# Design review: a nanobody against small, acid-soluble spore protein I

The target was small, acid-soluble spore protein I from Paenibacillaceae, or possibly one domain of it.

Target sequence: MNINLRQAIVQRVQGKSTEELTEVIQDSVGGTDQALPGLGVLFEIIWENTDDAIHSTLVQTLKDHLPH

Starting nanobody: QVQLVESGGGLVQAGDSLRLSCAASGRTSSIIYMAWFRQAPGKEREFVAAILLALGITYYADSVRGRFTISKDNAKNTVNLRMNSLKSEDTAIYYCAALVEYLFRPPTSESDFDYWGQGTQVTVSS

Predicted starting complex, target first:
Amino acid sequence: MNINLRQAIVQRVQGKSTEELTEVIQDSVGGTDQALPGLGVLFEIIWENTDDAIHSTLVQTLKDHLPH
Amino acid sequence: QVQLVESGGGLVQAGDSLRLSCAASGRTSSIIYMAWFRQAPGKEREFVAAILLALGITYYADSVRGRFTISKDNAKNTVNLRMNSLKSEDTAIYYCAALVEYLFRPPTSESDFDYWGQGTQVTVSS
């Protein structure tokens, strides 16, 4: 069972509505370090399932808001 | 199915150190977190420390931060609690717990956990 964490994170959000997923993300952002692996997997799923136009917007937004 | 067995409890003096161990058996590959709780006489079981096993990320109750250290030993399927600078207030039955789900927050509530050991007594005399 070598990839337990990724599967466990997916299972935690499996079947949630768009509104429920939004709440999970909003409650996790700026929270404890314990939420960071979860946010990472959610971002990975979104990235792997979106196109270059969305990727470009996300990366530009990230670059524009990195501290200093 | 997960079984947890604590060991290492005992009687010590204030200021001493003690190391608790929790051995996990059964479907241990399903365990996402392990934690320690404690229960003093007449009180509810309270959170002490937790570890996200895959990444070693730890979380501590404020009352033990800086004095207690939770760690894992993957080779032995054990989680340890090293308790330094013990106080009489640390007297309690210490329980090991396991959670087989991921949470987007620290699992610090008794109700978060799926499996429990039978506990080991720690008594700190002044």
């Amino acid at each position: 069972m070598n990839i337990n964490l990724r599967q466990a994170i997916v299972q935690r959000v499996q079947g949630k509505s768009t509104e429920e997923l939004t709440e999970v993300i909003q409650d996790s952002v700026g929270g404890t370090d314990q939420a960071l692996p979860g946010l990472g997997v959610l971002f990975e799923i979104i990235w792997e399932n979106t196109d270059d136009a969305i990727h470009s917007t996300l990366v530009q937004t990230l670059k524009d808001h990195l501290p200093h | 199915q997960v079984q947890l067995v604590e060991s290492g409890g005992g009687l010590v003096q204030a200021g001493d150190s003690l190391r608790l161990s929790c051995a996990a058996s059964g479907r241990t590959s399903s365990i996402i977190y392990m934690a320690w709780f404690r229960q003093a006489p007449g009180k509810e079981r309270e959170f002490v420390a937790a570890i996200l096993l895959a990444l070693g990320i730890t979380y501590y109750a404020d009352s033990v931060r800086g004095r207690f250290t939770i760690s894992k030993d993957n080779a032995k399927n054990t989680v340890n609690l090293r308790m330094n600078s013990l106080k009489s207030e640390d007297t309690a039955i210490y329980y090991c717990a396991a959670l087989v789900e991921y949470l987007f927050r620290p699992p610090t509530s008794e109700s978060d956990f799926d499996y429990w050991g039978q506990g080991t007594q720690v008594t700190v005399s002044s």

The site combined nonpolar helical residues, including L5, A8, I9, V13, V24, P37, G38 and L42, with the charged R12 and a polar stretch from T32 to Q34. The nanobody met it with all three binding loops, CDR1, CDR2 and CDR3. Numbering is sequential along each chain and follows no antibody scheme. All structures and binding effects here were computed, not measured.

## 1. S29M

The starting design served as the first running best, and its CDR1 residue S29 only grazed target N4. With methionine there, computed binding stayed about level. M29 brushed target N2 and I3, apparently finding nowhere to bury its longer side chain.

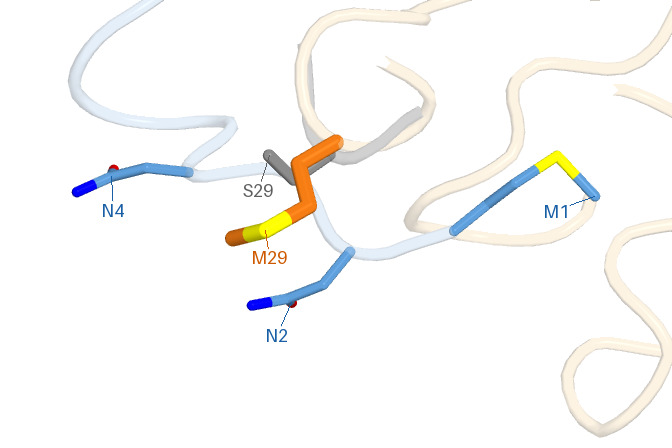
S29M near target M1, N2 and N4, with the old side chain gray, the new one orange and target residues blue. The close-ups each come from a single predicted structure, whose polar contacts are dashed; the text follows the consensus of the predictions, so the two can differ.

## 2. L55F

In CDR2, L55 rested against target L5 and P37. Phenylalanine left computed binding essentially unchanged. The ring kept both partners, while binder I57 gained contact with target D33 and Q34, including a hydrogen bond from its backbone to Q34. The extra contacts brought no evident benefit.

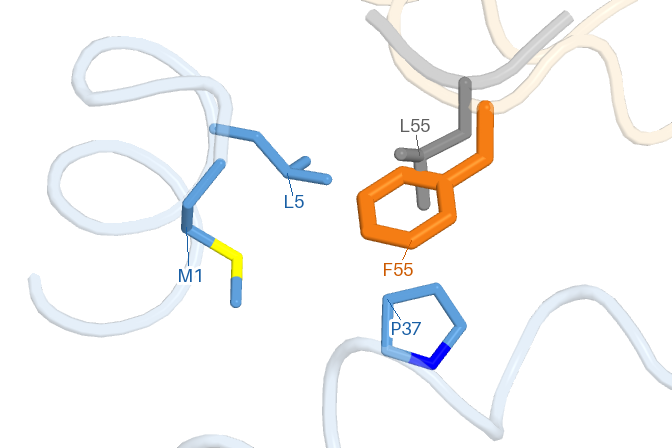
L55F with target M1, L5 and P37.

## 3. L55S

Serine replaced the same leucine, putting a small polar group near target L5 and P37. Computed binding held steady. S55 had no consistent partner, but binder I57 made the same new contacts as in variant 2, which may have offset the loss.

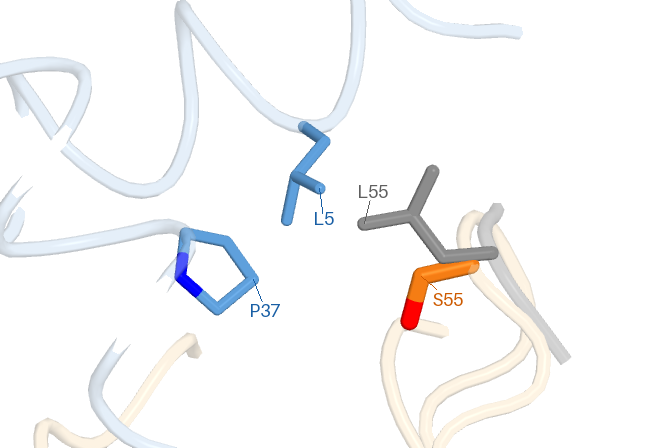
L55S with target L5 and P37.

## 4. L55A

Alanine trimmed the leucine that lay against target L5 and P37 to a methyl group. Again, computed binding scarcely moved. A55 lost those contacts, and binder I57 again engaged target D33 and Q34. Position 55 thus seemed tolerant of both size and polarity, and leucine was retained.

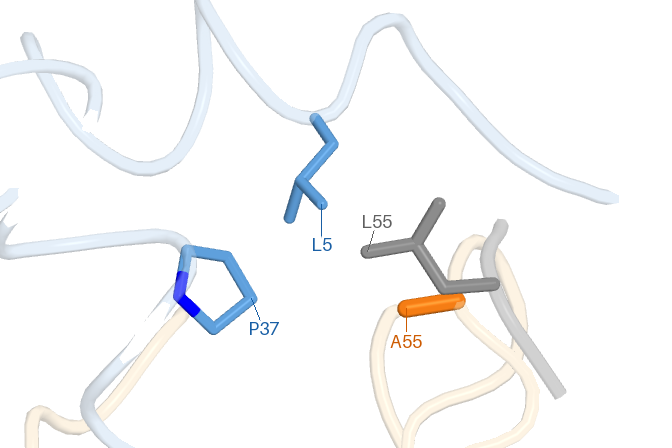
L55A with target L5 and P37.

## 5. Y59F

This mutation removed the hydroxyl from CDR2 residue Y59, which lightly touched target Q34. Computed binding was about the same as for the running best. F59 and binder I57 both settled against Q34, and the backbone of binder R105 hydrogen-bonded to it. The hydroxyl appeared dispensable in this setting.

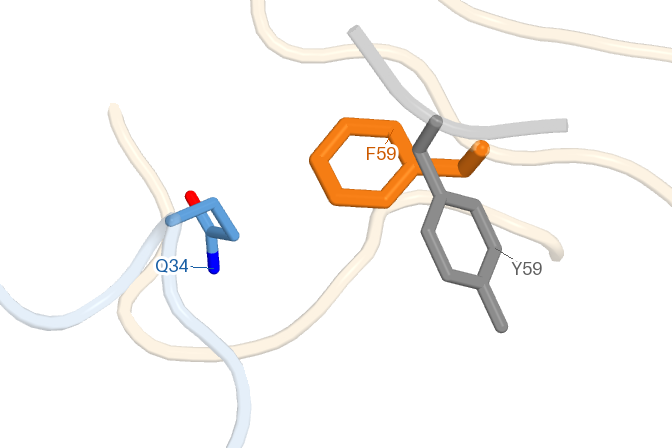
Y59F with target Q34.

## 6. L52F+Y59L+F104G

Binder L52 skimmed target L5, Q34 and P37, and Y59 grazed Q34, whereas F104 in CDR3 sat among target R12, V13, V24, G38 and L42. Computed binding went down sharply, and no reliable bound arrangement emerged. Losing the ring from that largely nonpolar pocket was the likeliest cause, although the three mutations were not separated.

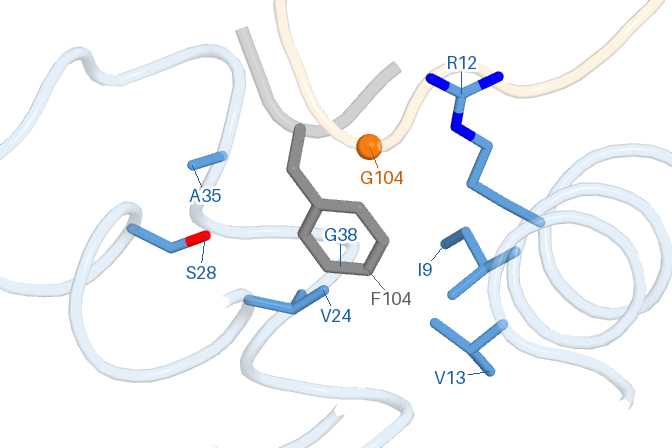
F104G laid onto the earlier design's pose, with target residues including R12, V13, V24 and G38.

## 7. F104Q

Glutamine alone replaced the phenylalanine in the pocket around target V13, V24 and L42. The result was a large drop in computed binding, with no dependable placement of the nanobody. This isolated position 104 as important, probably because a flexible amide is a poor substitute for a ring among nonpolar side chains.

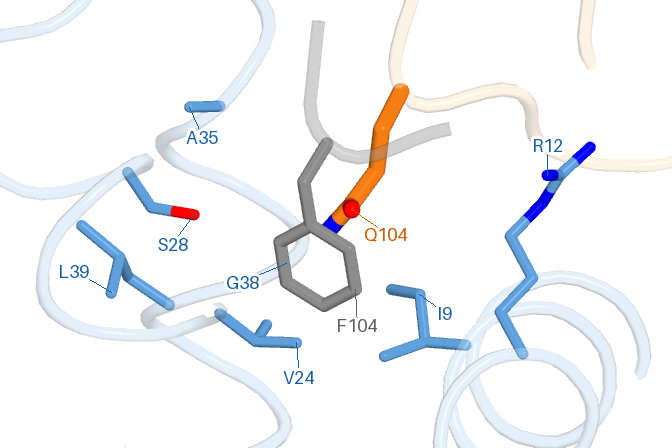
F104Q with target residues including I9, R12, V24 and G38.

## 8. F104E

Glutamate put a negative charge where binder F104 had touched target R12 and the nearby nonpolar residues. Computed binding fell steeply, and the complex could not be modeled with confidence. Any attraction to R12 presumably failed to repay the lost packing and the cost of burying a charge.

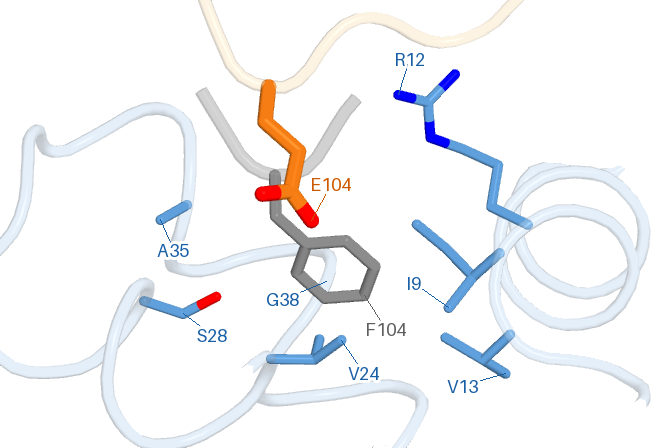
F104E with target residues including R12, V13, V24 and G38.

## 9. Y33T

CDR1 residue Y33, in marginal contact with target Q34, became the smaller threonine. Computed binding went up, making this variant the running best. T33 had no steady target contact, but binder I57 now lay against target D33, and binder Y59 engaged Q34 more closely. Removing the ring may have let neighboring residues settle, an indirect effect that the contacts could not establish.

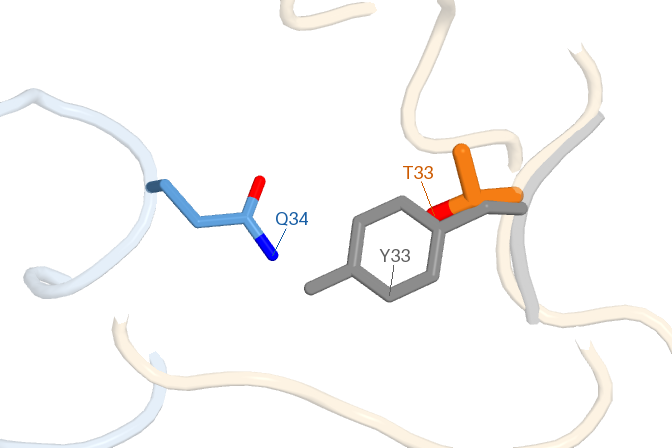
Y33T with target Q34.

## 10. F104L+R105Q+P107V

With Y33T carried forward, three CDR3 residues changed: F104, which filled the pocket, and R105 and P107, which both grazed target Q34. Computed binding went far down, leaving no trustworthy model of the complex. Leucine, though nonpolar, may not have matched the ring's size and flat shape, but the other mutations could also have disturbed the loop.

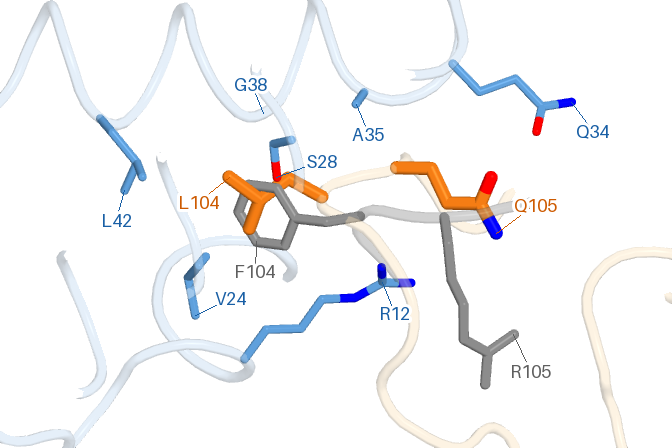
F104L and R105Q with target residues including R12, V24, Q34 and L42.

## 11. S29D+I32M+P107D

In the running best, S29 brushed target N2 and I3, I32 leaned on A8, and P107 lay at the edge of Q34. This combination sent computed binding down a long way, and its placement was uncertain. The modest original contacts did not explain so large a loss. Two added negative charges or the loss of proline's rigidity might have contributed.

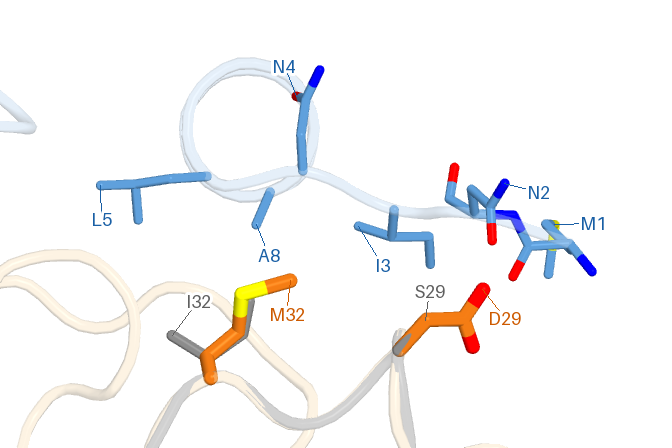
I32M and S29D laid onto the earlier design's pose, with target residues including N2, I3 and A8.

## 12. I57E+Y59A+R105S

Binder I57 rested on target D33, Y59 lay against Q34 and hydrogen-bonded to its backbone, and R105 touched Q34 lightly. Computed binding dropped heavily, with no convincing bound structure. Glutamate may have been repelled by D33 while alanine gave up tyrosine's contacts, but neither effect was tested alone.

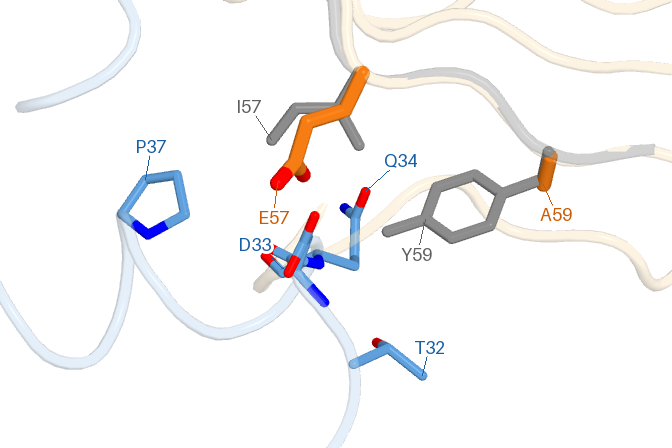
I57E and Y59A laid onto the earlier design's pose, with target T32, D33, Q34 and P37.

## 13. Y102F

Phenylalanine replaced CDR3 residue Y102, which nestled against target L5, A8, I9 and G38 and hydrogen-bonded to the backbone of Q34 and G38. Computed binding went down. F102 kept the packing, added contact with Q34 and bonded to target R12 through its own backbone, but the hydroxyl's hydrogen bonds were gone. Those bonds probably mattered more than the contacts gained.

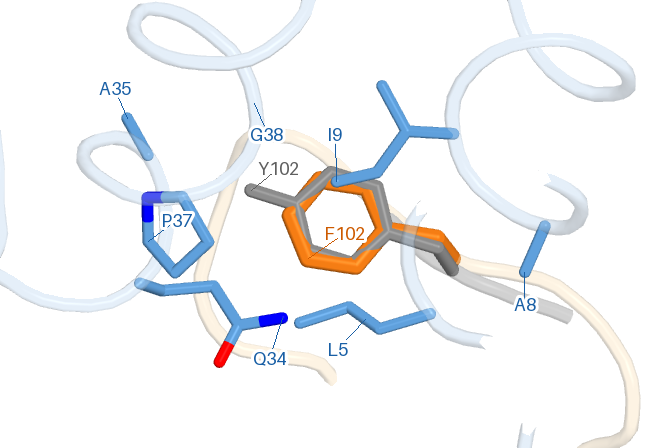
Y102F with target residues including L5, A8, I9, Q34 and G38.

## 14. I32V+Y59N+L103Y

Binder I32 touched target A8, and Y59 both packed and hydrogen-bonded at Q34. In CDR3, L103 lay against target R12 while its backbone bonded to Q34. Together the mutations moved computed binding up, and all three joined Y33T in the running best.

V32 now met target I3, N59 had no lasting contact, and Y103 kept leucine's interactions. The backbone of binder Y102 gained a hydrogen bond to target R12, and binder F104 formed a backbone-to-backbone bond with target A35. Better seating of CDR3 was a plausible reason, though no single mutation could be credited.

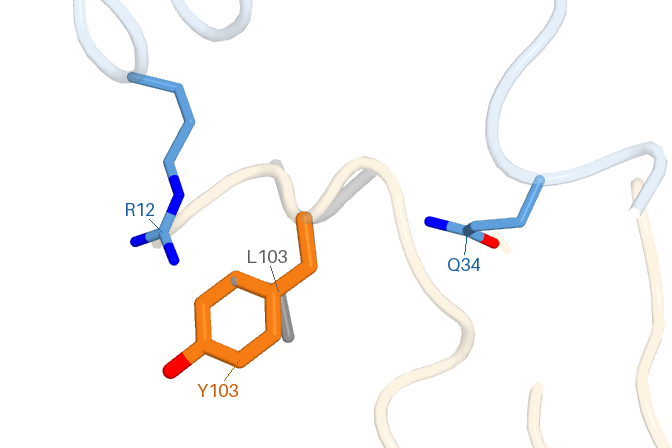
L103Y with target R12 and Q34.

## 15. Y102S+Y103K+F104L

Three consecutive binder rings were replaced: Y102 against target L5, A8, I9 and G38, Y103 against R12, and F104 in the pocket. Computed binding went down drastically, and the nanobody found no well-defined position. The combined loss of aromatic packing was a likely cause, perhaps worsened by placing lysine beside the positive R12.

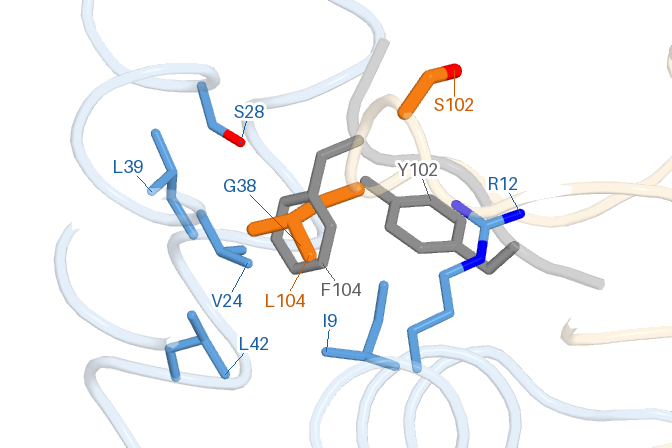
F104L and Y102S with target residues including I9, R12, V24, G38 and L42.

## 16. M34V+Y103L+R105H

CDR1 residue M34 contacted target M1, binder Y103 lay along R12, and R105 skimmed Q34. A large fall in computed binding followed. V34 hardly reached M1, L103 kept its backbone bond to Q34 but lost R12, and H105 remained peripheral. Binder Y102 also lost target L5, and F104 lost its bond to A35. Since leucine had served at 103 in earlier designs, the loss probably depended on the surrounding changes.

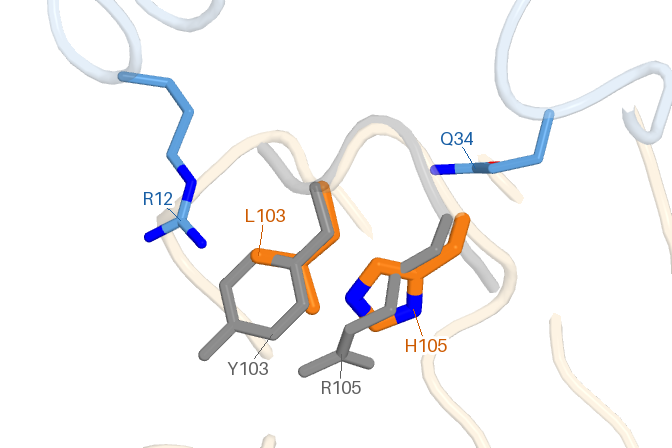
Y103L and R105H with target R12 and Q34.

## 17. L53W+L55Y+R105T

In CDR2, L53 touched target M1 and L55 touched L5 and P37, while binder R105 grazed Q34. Computed binding went down with these mutations, although each new residue kept the same partners. The contacts offered no explanation; crowding by the larger rings or a change in CDR3 shape was possible.

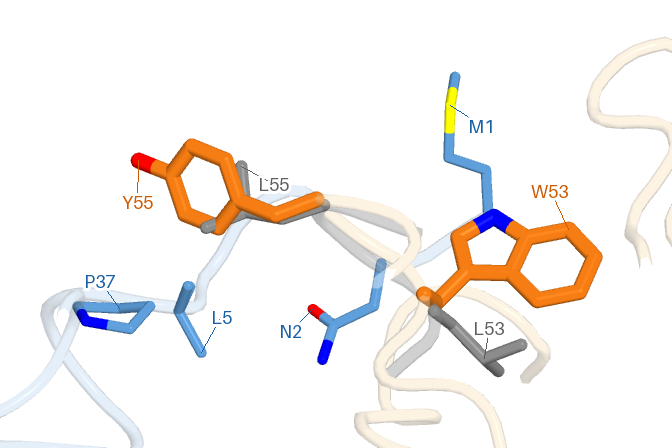
L55Y and L53W with target M1, N2, L5 and P37.

## 18. Y103F+F104I+P107R

Binder Y103 flanked target R12, F104 occupied the pocket with its backbone bonded to A35, and P107 brushed Q34. Computed binding sank far below that of the running best, and no bound geometry was reliable. Branched isoleucine may have fitted the pocket poorly, although the lost hydroxyl and proline complicated that reading.

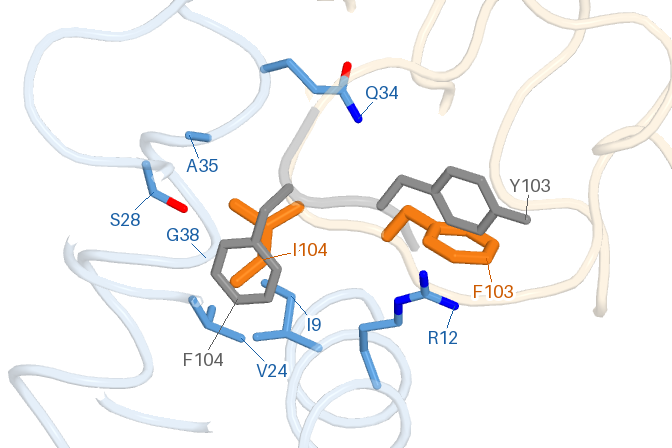
F104I and Y103F laid onto the earlier design's pose, with target residues including R12, V24, Q34 and A35.

## 19. L53F+Y103R+F104N

The binder residues replaced were L53 against target M1, Y103 against R12, and F104 in the pocket. Computed binding went down by a wide margin, without a credible model of the complex. A small polar asparagine probably suited the pocket badly, and arginine may have added repulsion from R12.

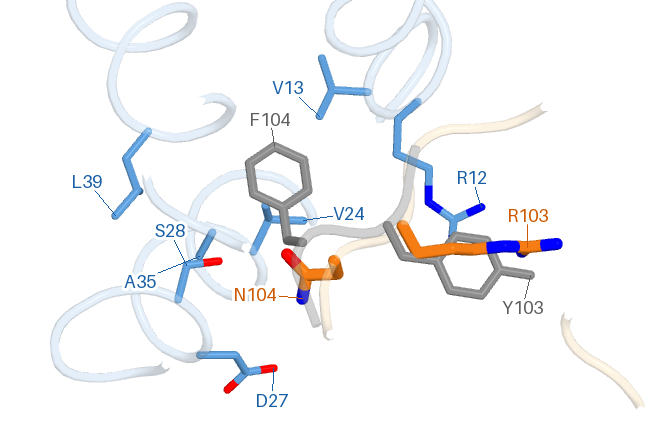
F104N and Y103R with target residues including R12, V13, V24 and A35.

## The best design and what the target wants

The best design overall was variant 14, carrying I32V+Y33T+Y59N+L103Y. Its computed binding was far above that of the start, and its interface was predicted with moderate confidence.

Final nanobody: QVQLVESGGGLVQAGDSLRLSCAASGRTSSIVTMAWFRQAPGKEREFVAAILLALGITNYADSVRGRFTISKDNAKNTVNLRMNSLKSEDTAIYYCAALVEYYFRPPTSESDFDYWGQGTQVTVSS

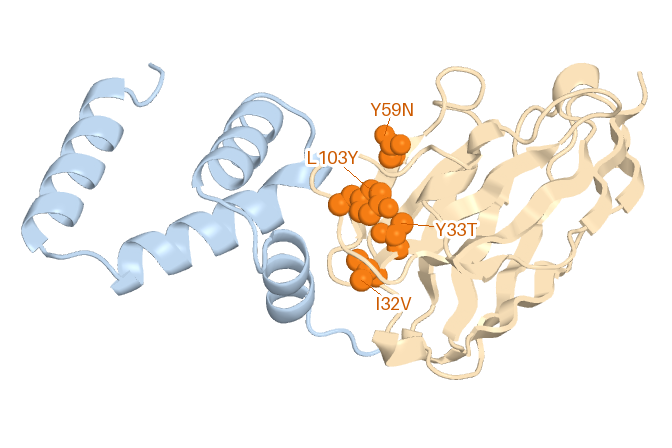
The final complex, with the target pale blue, the binder pale orange and side chains that differ from the start as orange spheres.

The predictions favored an interface built around CDR3. They called for phenylalanine at binder position 104, in the pocket formed by target R12, V13, V24, G38 and L42, and for tyrosine at 102, whose ring covered target L5, A8 and I9 while its hydroxyl reached the backbone of Q34 and G38. Binder Y103 lay against target R12, though its benefit was never isolated. Binder E101 formed a salt bridge with R12, and P106 rested on target T32 and Q34, but neither was mutated.

Around this core, the favored design used nonpolar side chains: V32 against target I3, M34 and L53 against M1, A54 and L55 against L5, and I57 against D33 and P37. Framework N77 added a hydrogen bond to the backbone of target M1. Threonine was preferred over tyrosine at binder position 33, while the single mutations at 29, 55 and 59 made little difference.

Above all, the predictions argued against putting a polar or charged residue at 104 or removing the hydroxyl at 102. Smaller nonpolar residues at 104, positive charges at 103, glutamate at 57 and replacements of R105 or P107 also warrant caution, though they were seen only in unfavorable combinations.